# Fitting a minibinder to a Psychrobacillus DUF2262 protein

The surface in question is a stretch of helix and loop, lined with acidic and aromatic side chains, on a DUF2262 domain-containing protein from an unclassified Psychrobacillus. The binder is a 92-residue minibinder. Every structure here is computed, and every verdict on binding is a prediction rather than a measurement.

Target sequence: MNSSIYSDALGLFSYDERTKKFKNCEGNIFWSLNSNNIVDAKQLLLIAESLFTSIEIFHKQVGTSVAAYLLDYKNDFWPEYDENDPTLSWDAVDAGDYNITHEKFVSSITLYDVVISKEVINCEFHDGDLFGGHRIHATFSHDLKILEASI

Starting binder: GVEIEAEGFEEEEKELIEEIVEMVMEAVIREGKDKKEVRKMIKDFLEENGYKAKGVRAYISDKVILVGITLDPPKRLVISMTREEAEEELNQ

Modelled complex:
Amino acid sequence: MNSSIYSDALGLFSYDERTKKFKNCEGNIFWSLNSNNIVDAKQLLLIAESLFTSIEIFHKQVGTSVAAYLLDYKNDFWPEYDENDPTLSWDAVDAGDYNITHEKFVSSITLYDVVISKEVINCEFHDGDLFGGHRIHATFSHDLKILEASI
Amino acid sequence: GVEIEAEGFEEEEKELIEEIVEMVMEAVIREGKDKKEVRKMIKDFLEENGYKAKGVRAYISDKVILVGITLDPPKRLVISMTREEAEEELNQ
């Protein structure tokens, strides 16, 4: 199995035997083309190039979709308060005073890994300490509709 | 199955915890209650049974149901399940 696929936009993708994907890093993102077949991987590369061409739109769309999917989970089960703090106002908790905003969520996470597959795109984000340092995993359709997100 | 983490509860309180779990499953799966309705239901039930609830949290998605309860004096209960598990339990 070999070996390399060149992209003017994304650089040189090399086949990684351990993960069985063609991989390169560009734009502070680790890109993977999830195929062991160079012909199929070149088709996946077209998708990666399209996303990279409009990279700011891609960042914004996946980040806001993850936030919309996980914001309630964050506020309801990973709150910004310590429930054992004796000075905590539970009236303020019930009023949502400790909730983070959608904008705060979006600004806290950082996309760093993208895997392009035949049916889906998988993204990983640094959580910005929203979830105790756990990485955020999200699955998208090729038109960037979120299918699932989790920690 | 349904995961339960309970701290500070006595042995005699196991039936109360089981009733809370059943109430959550019924409310979400059969009655379609949202997280706010579930929290109020649990707070009311706890008060009727002589407990002071410091906080009740709920997260309900299309796949999972999570409930967290904090009492005064301190007791802590976390209930987690999938909707599928809740449906299976209710259909026994």
């Amino acid at each position: 199995m070999n070996s390399s696929i060149y992209s003017d936009a994304l650089g040189l993708f090399s086949y990684d035997e351990r993960t069985k994907k063609f991989k390169n890093c560009e734009g502070n993102i680790f890109w993977s083309l999830n195929s062991n077949n160079i012909v199929d991987a070149k088709q996946l590369l077209l998708i990666a190039e399209s996303l990279f061409t409009s990279i700011e739109i891609f960042h914004k769309q996946v980040g806001t979709s993850v936030a919309a999917y996980l914001l309630d989970y964050k506020n309801d089960f990973w709150p910004e308060y310590d429930e054992n703090d004796p000075t905590l106002s539970w009236d303020a908790v019930d009023a949502g005073d400790y909730n983070i905003t959608h904008e705060k969520f979006v600004s806290s996470i950082t996309l760093y890994d993208v895997v392009i597959s035949k049916e889906v795109i998988n993204c990983e984000f640094h959580d910005g300490d929203l979830f105790g340092g756990h990485r955020i995993h999200a699955t998208f359709s090729h038109d960037l509709k979120i299918l699932e997100a989790s920690i | 199955g349904v995961e339960i983490e309970a701290e500070g509860f006595e042995e005699e309180e196991k039936e109360l915890i089981e009733e809370i779990v059943e109430m959550v499953m019924e409310a979400v799966i059969r009655e379609g209650k949202d997280k706010k309705e579930v929290r109020k239901m649990i707070k009311d039930f706890l008060e009727e049974n002589g407990y002071k609830a410091k906080g009740v949290r709920a997260y309900i998605s299309d796949k999972v149901i999570l409930v967290g309860i904090t009492l005064d004096p301190p007791k802590r209960l976390v209930i987690s399940m999938t909707r599928e598990e809740a449906e299976e339990e209710l259909n026994q």

Each design makes replacements in the parent sequence, meaning the best binder so far. The first parent has no reliably modelled position on the target.

## 1. T70H

Problem: Would T70H hurt the binder's grip on the target?

Solution: No, predicted binding holds about steady. Histidine puts a ring in place of a small hydroxyl side chain on the binder's third strand, but neither version docks convincingly. The parent sequence stays.

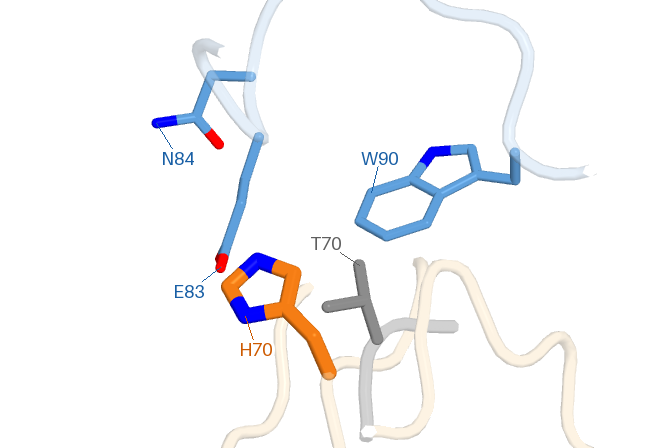
T70H beside target E83, N84 and W90, with the old side chain gray, the new one orange and target residues blue. Only one of the repeated predictions is pictured each time, with dashes for its possible hydrogen bonds; the discussion ignores those that don't recur across predictions.

## 2. Y59R

Problem: Is the Y59R variant a weaker or stronger partner?

Solution: Weaker, the prediction says, so it is dropped. The second strand trades an aromatic ring for a flexible positive side chain. The ring may be useful, though there are no dependable contacts to show why.

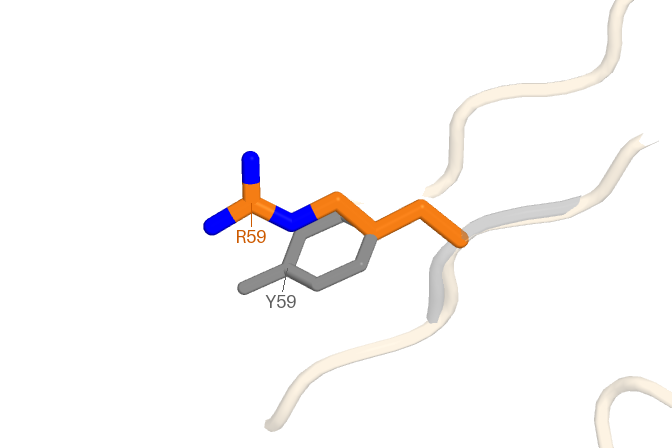
Y59R, with the old binder laid onto the new pose and no target residue close enough to draw.

## 3. K54V and R57S

Problem: Do K54V and R57S reduce how well the binder holds on?

Solution: Yes, the predicted hold is reduced, and the pair is discarded. Two positive charges leave the second strand, plausibly a loss against an acidic surface. The docking remains uncertain, and neither replacement can be blamed alone.

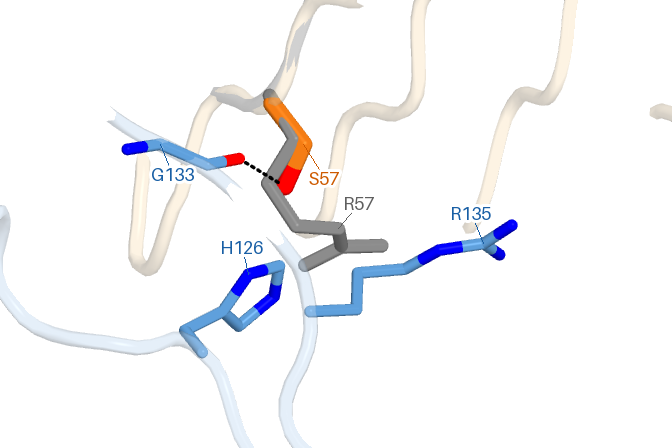
R57S with target H126, G133 and R135, the old binder laid onto the new pose.

## 4. K35S

Problem: Would K35S loosen the binder's grip?

Solution: No, binding is expected to stay much the same. A lysine on the second helix becomes a small neutral serine, with no settled binding mode before or after. The parent sequence keeps its lysine.

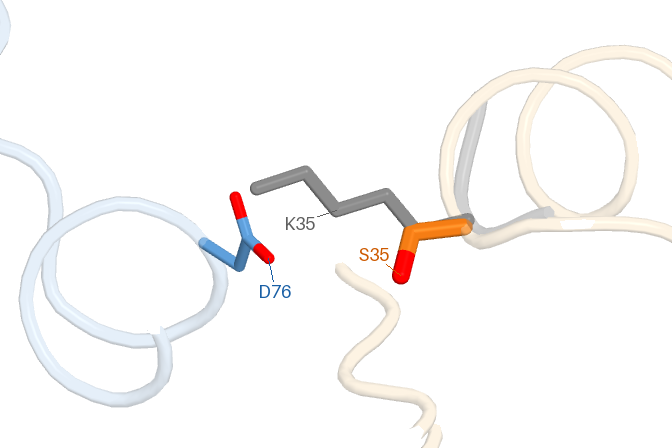
K35S with target D76, the old binder laid onto the new pose.

## 5. K35E

Problem: Does K35E make a weaker or stronger partner?

Solution: Weaker, by prediction, and it is set aside. No trustworthy contacts emerge. Since neutral serine is tolerated here, the likely trouble is the added negative charge, which acidic target residues would repel.

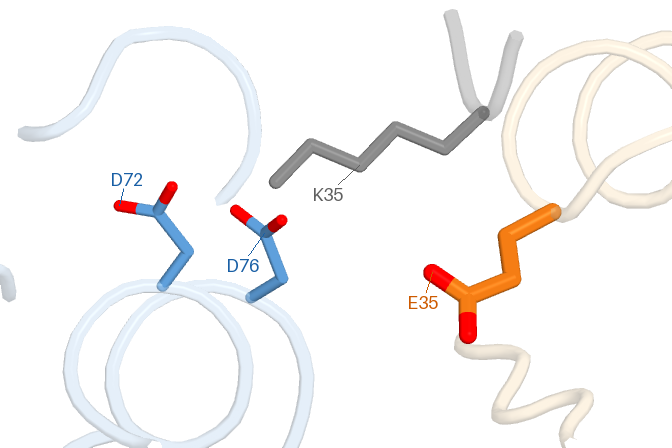
K35E with target D72 and D76.

## 6. V67L and R76N

Problem: Do V67L and R76N lessen the binder's hold?

Solution: No, the predicted hold is essentially unaffected. This design does settle into a describable position: L67, on the third strand, grazes target F77, while the binder's N76, on the fourth, makes no lasting contact. With no clear gain, neither is kept.

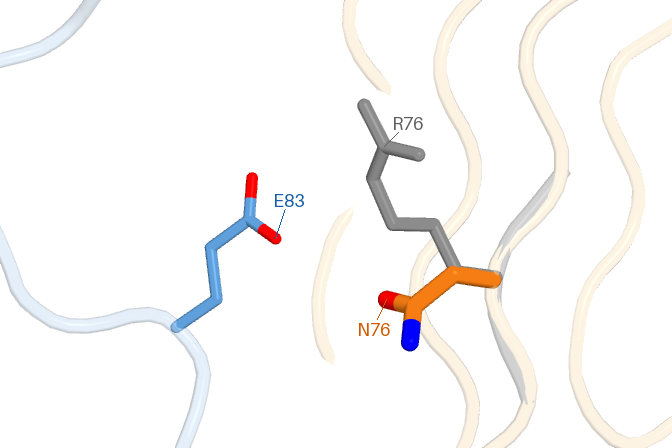
R76N with target E83, the old binder laid onto the new pose.

## 7. R39E and K54M

Problem: Would R39E with K54M hurt the grip?

Solution: Yes, the pair is predicted to weaken binding and is not kept. The second helix has a positive charge reversed, and the second strand loses another. A more negative binder may suit this surface poorly, but no reliable docking confirms that.

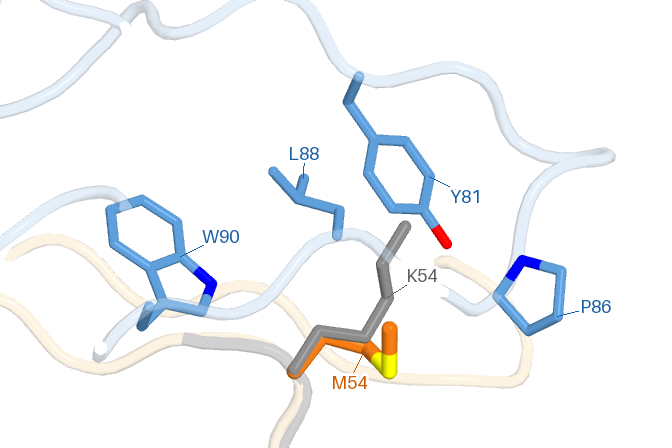
K54M with target Y81, P86, L88 and W90, the old binder laid onto the new pose.

## 8. K43R

Problem: Is the K43R variant a weaker or stronger partner?

Solution: Stronger, according to the prediction. Where the lysine version had no settled position, R43 on the second helix now rests against target W90. Both side chains are positive, but arginine ends in a broad, flat group that probably fits tryptophan's ring better. This design becomes the parent sequence.

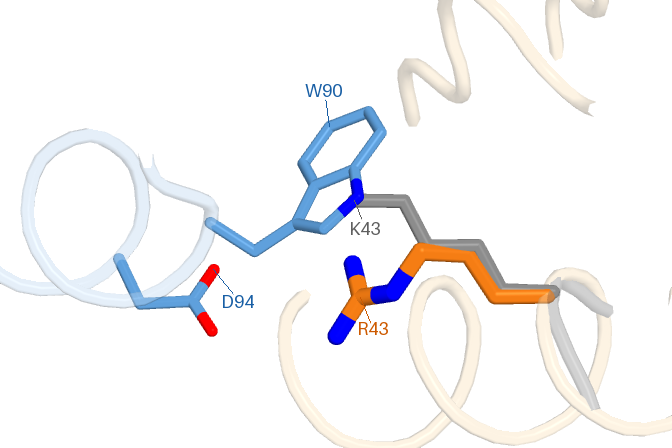
K43R with target W90 and D94, the old binder laid onto the new pose.

## 9. R43L and K54R

Problem: Do R43L and K54R reduce the hold?

Solution: Yes, the predicted hold falls sharply. In the parent, R43 lies against target W90, and K54 leans on target E83 while hydrogen bonding to target N84. The variant no longer docks reliably. Losing the arginine at 43 is a natural suspect, but K54R could contribute too. Both are rejected.

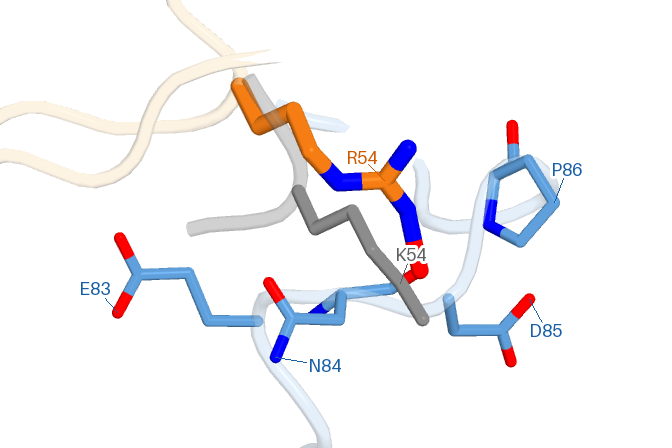
K54R with target E83, N84, D85 and P86.

## 10. M41E and V67I

Problem: Would M41E with V67I hurt the grip?

Solution: No, the pair is predicted to improve it. Position 41, on the second helix, makes no lasting target contact either way, and I67 only brushes target F77, as valine did. These contacts do not explain the gain. Glutamate suits exposed helices and isoleucine suits strands, so the fold may benefit, though neither earns separate credit. Both enter the parent sequence.

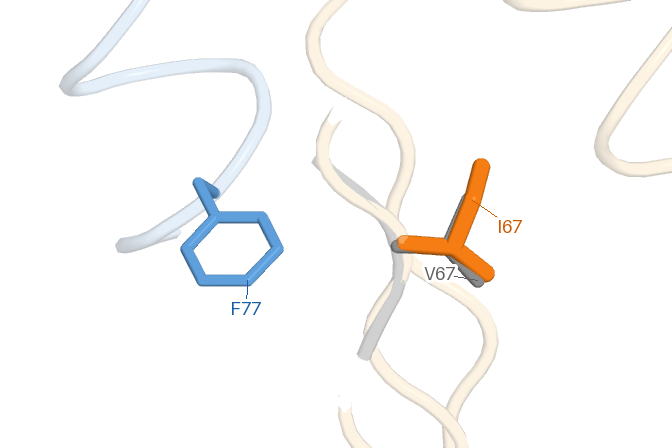
V67I with target F77.

## 11. A58V

Problem: Is the A58V variant a weaker or stronger partner?

Solution: Much weaker, in the model. Alanine and valine alike only skim target D76 from the second strand, and the losses lie elsewhere. R43 gives up the salt bridge it makes to target D94 in the current parent, and K54 merely touches target N84 instead of hydrogen bonding. The branched side chain perhaps nudges its surroundings out of alignment. Alanine stays.

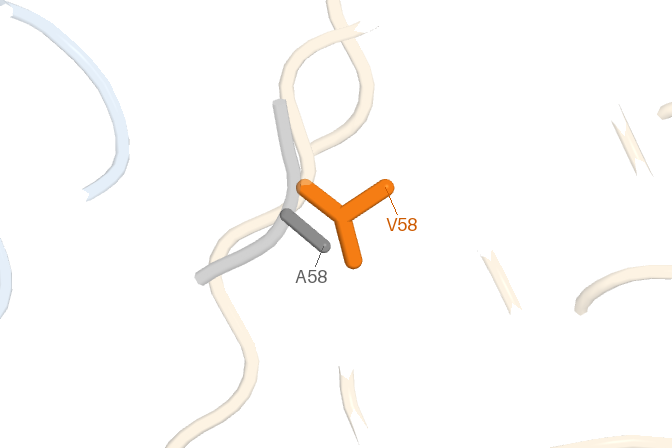
A58V, with no target residue close enough to draw.

## 12. R39K and A58K

Problem: Do R39K and A58K loosen the hold?

Solution: Yes, the predicted loss is large. The parent's R39 forms a salt bridge with target D94, and A58 lightly touches target D76, but the variant has no dependable docking. Lysine may be a poor stand-in for arginine, or too bulky at 58, as valine seems to be. The design cannot separate these causes and is dropped.

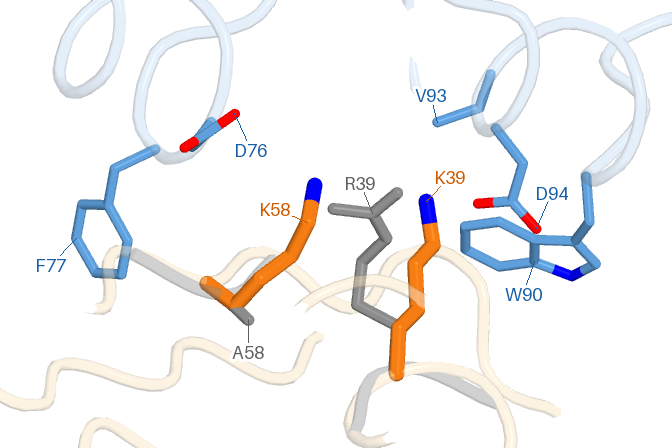
R39K and A58K with target D76, F77, W90, V93 and D94, the variant laid onto the earlier design's pose.

## 13. R43T and G55M

Problem: Would R43T with G55M hurt the grip?

Solution: Yes, predicted binding drops steeply. Threonine keeps neither of R43's contacts, with target W90 and D94. On the second strand, G55 only skims target Y81, E83 and W90, whereas methionine presses against Y81, L88 and W90.

Binder R57 gains a hydrogen bond to the backbone of target F77 but leaves P79. The hydrogen bonds from binder K54 to target N84 and binder T70 to target E83 also vanish. The new packing apparently cannot offset these losses, whichever replacement causes them. Neither is retained.

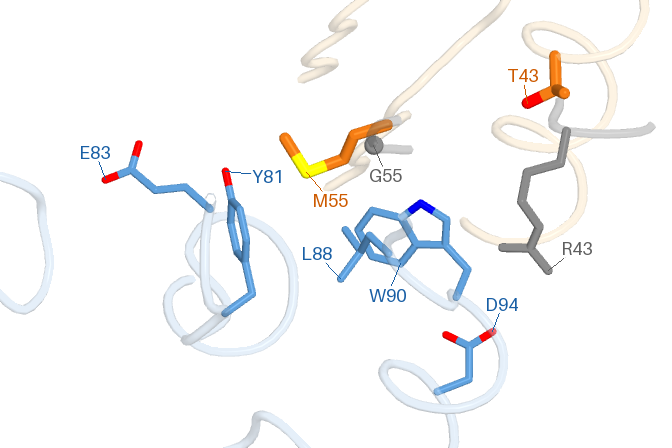
G55M and R43T with target Y81, E83, L88, W90 and D94.

## 14. K36I

Problem: Does K36I make a weaker or stronger partner?

Solution: Stronger, by prediction. Both lysine and isoleucine lie against target D94 from the second helix, so the contacts alone do not explain it. Lysine makes no salt bridge there, and a stiffer, nonpolar side chain may simply make a better resting surface. I36 joins the parent sequence.

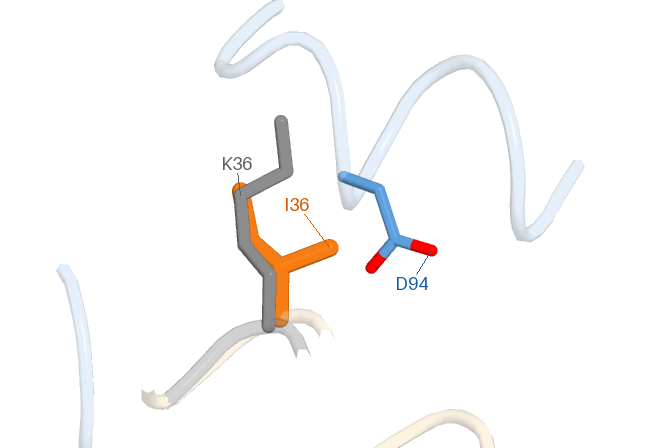
K36I with target D94.

## 15. R39I

Problem: Does R39I reduce the binder's hold?

Solution: Yes, the predicted hold is greatly reduced. Isoleucine cannot form arginine's salt bridge to target D94, and the binder loses its settled position. This lone replacement suggests that R39 is an anchor, consistent with the setbacks in designs carrying glutamate or lysine there. Arginine stays.

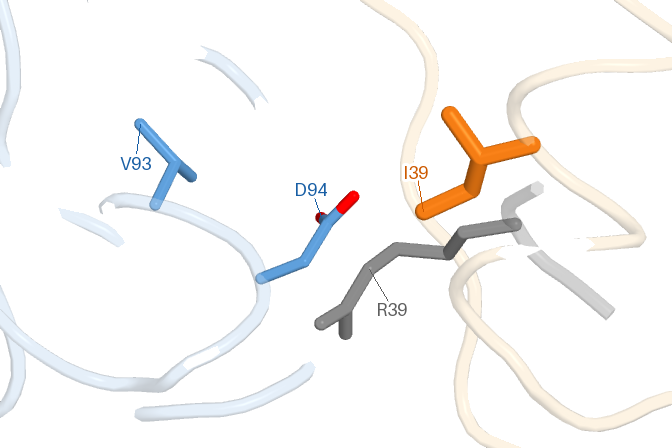
R39I with target V93 and D94.

## 16. G55S

Problem: Would G55S hurt the grip?

Solution: No, modelled binding is about level. Serine turns glycine's faint contacts into a hydrogen bond with target Y81 and packing against target E83. Meanwhile, binder R57 trades its salt bridge with target E83 for a hydrogen bond to the backbone of target F77. The gains and losses seem to cancel, and the parent keeps glycine.

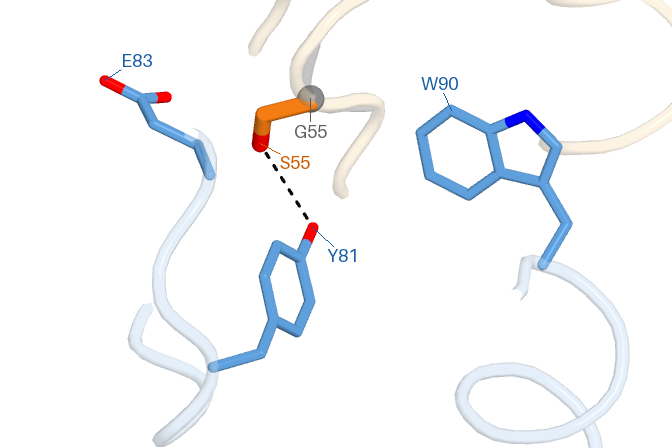
G55S with target Y81, E83 and W90.

## 17. I36N

Problem: Is the I36N variant a weaker or stronger partner?

Solution: Far weaker, the prediction says. Asparagine still touches target D94 and even hydrogen bonds to its backbone, but binder K54 no longer rests on target E83. Isoleucine does best here, lysine with its long carbon stem less well, and short polar asparagine poorly, which suggests that nonpolar bulk matters more than an extra hydrogen bond. I36 stays.

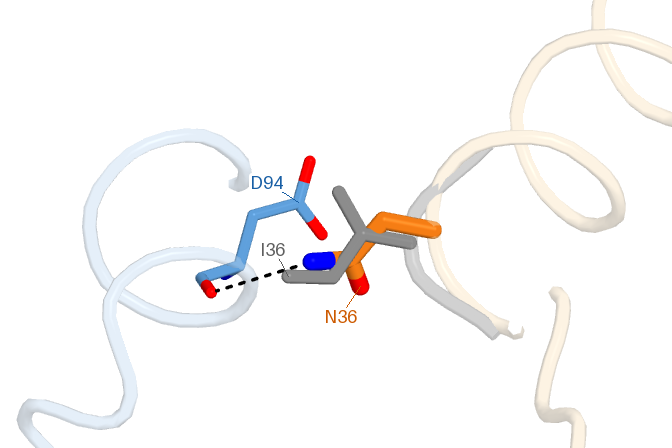
I36N with target D94.

## What this target wants from a binder

The best binder is design 14, carrying K36I, M41E, K43R and V67I. Its predicted binding is far better than that of the start, and its interface is modelled with confidence.

Final binder: GVEIEAEGFEEEEKELIEEIVEMVMEAVIREGKDKIEVRKEIRDFLEENGYKAKGVRAYISDKVILIGITLDPPKRLVISMTREEAEEELNQ

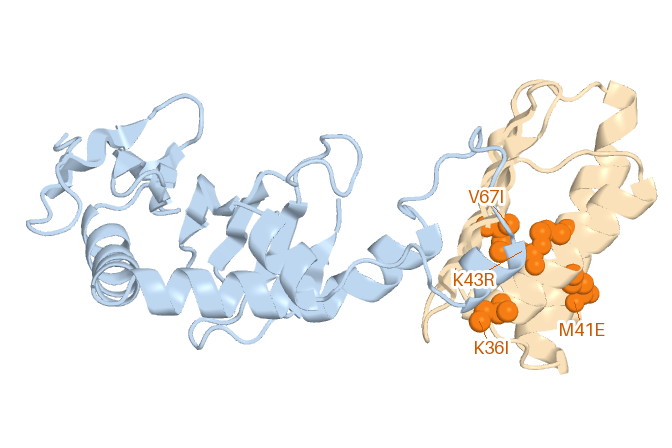
The final complex, with the target pale blue, the binder pale orange and side chains that differ from the start as orange spheres.

The predictions favor positive side chains facing the target's acids. On the binder's second helix, R39 and R43 both form salt bridges with target D94, and R43 also lies against target W90. Arginine is preferred at both positions, with nonpolar I36 alongside. Binder K35 pairs with target D76, although serine is tolerated there in an early design.

The binder's strands cover the target's aromatic residues and loop. Aromatic Y59 meets target D72, Y73, D76 and F77, and nonpolar L66, never varied, meets Y73 and F77. Binder R57 lies against target F77 and P79 and forms a salt bridge with E83. Binder K54 and T70 also touch E83, with K54 hydrogen bonding to target N84 and T70 to E83.

The predictions argue against negative charge at binder position 35, giving up either helix arginine, enlarging A58, trading Y59 for arginine, or putting a short polar residue at 36. They give no automatic reward for a new hydrogen bond, which can come at the cost of contacts elsewhere.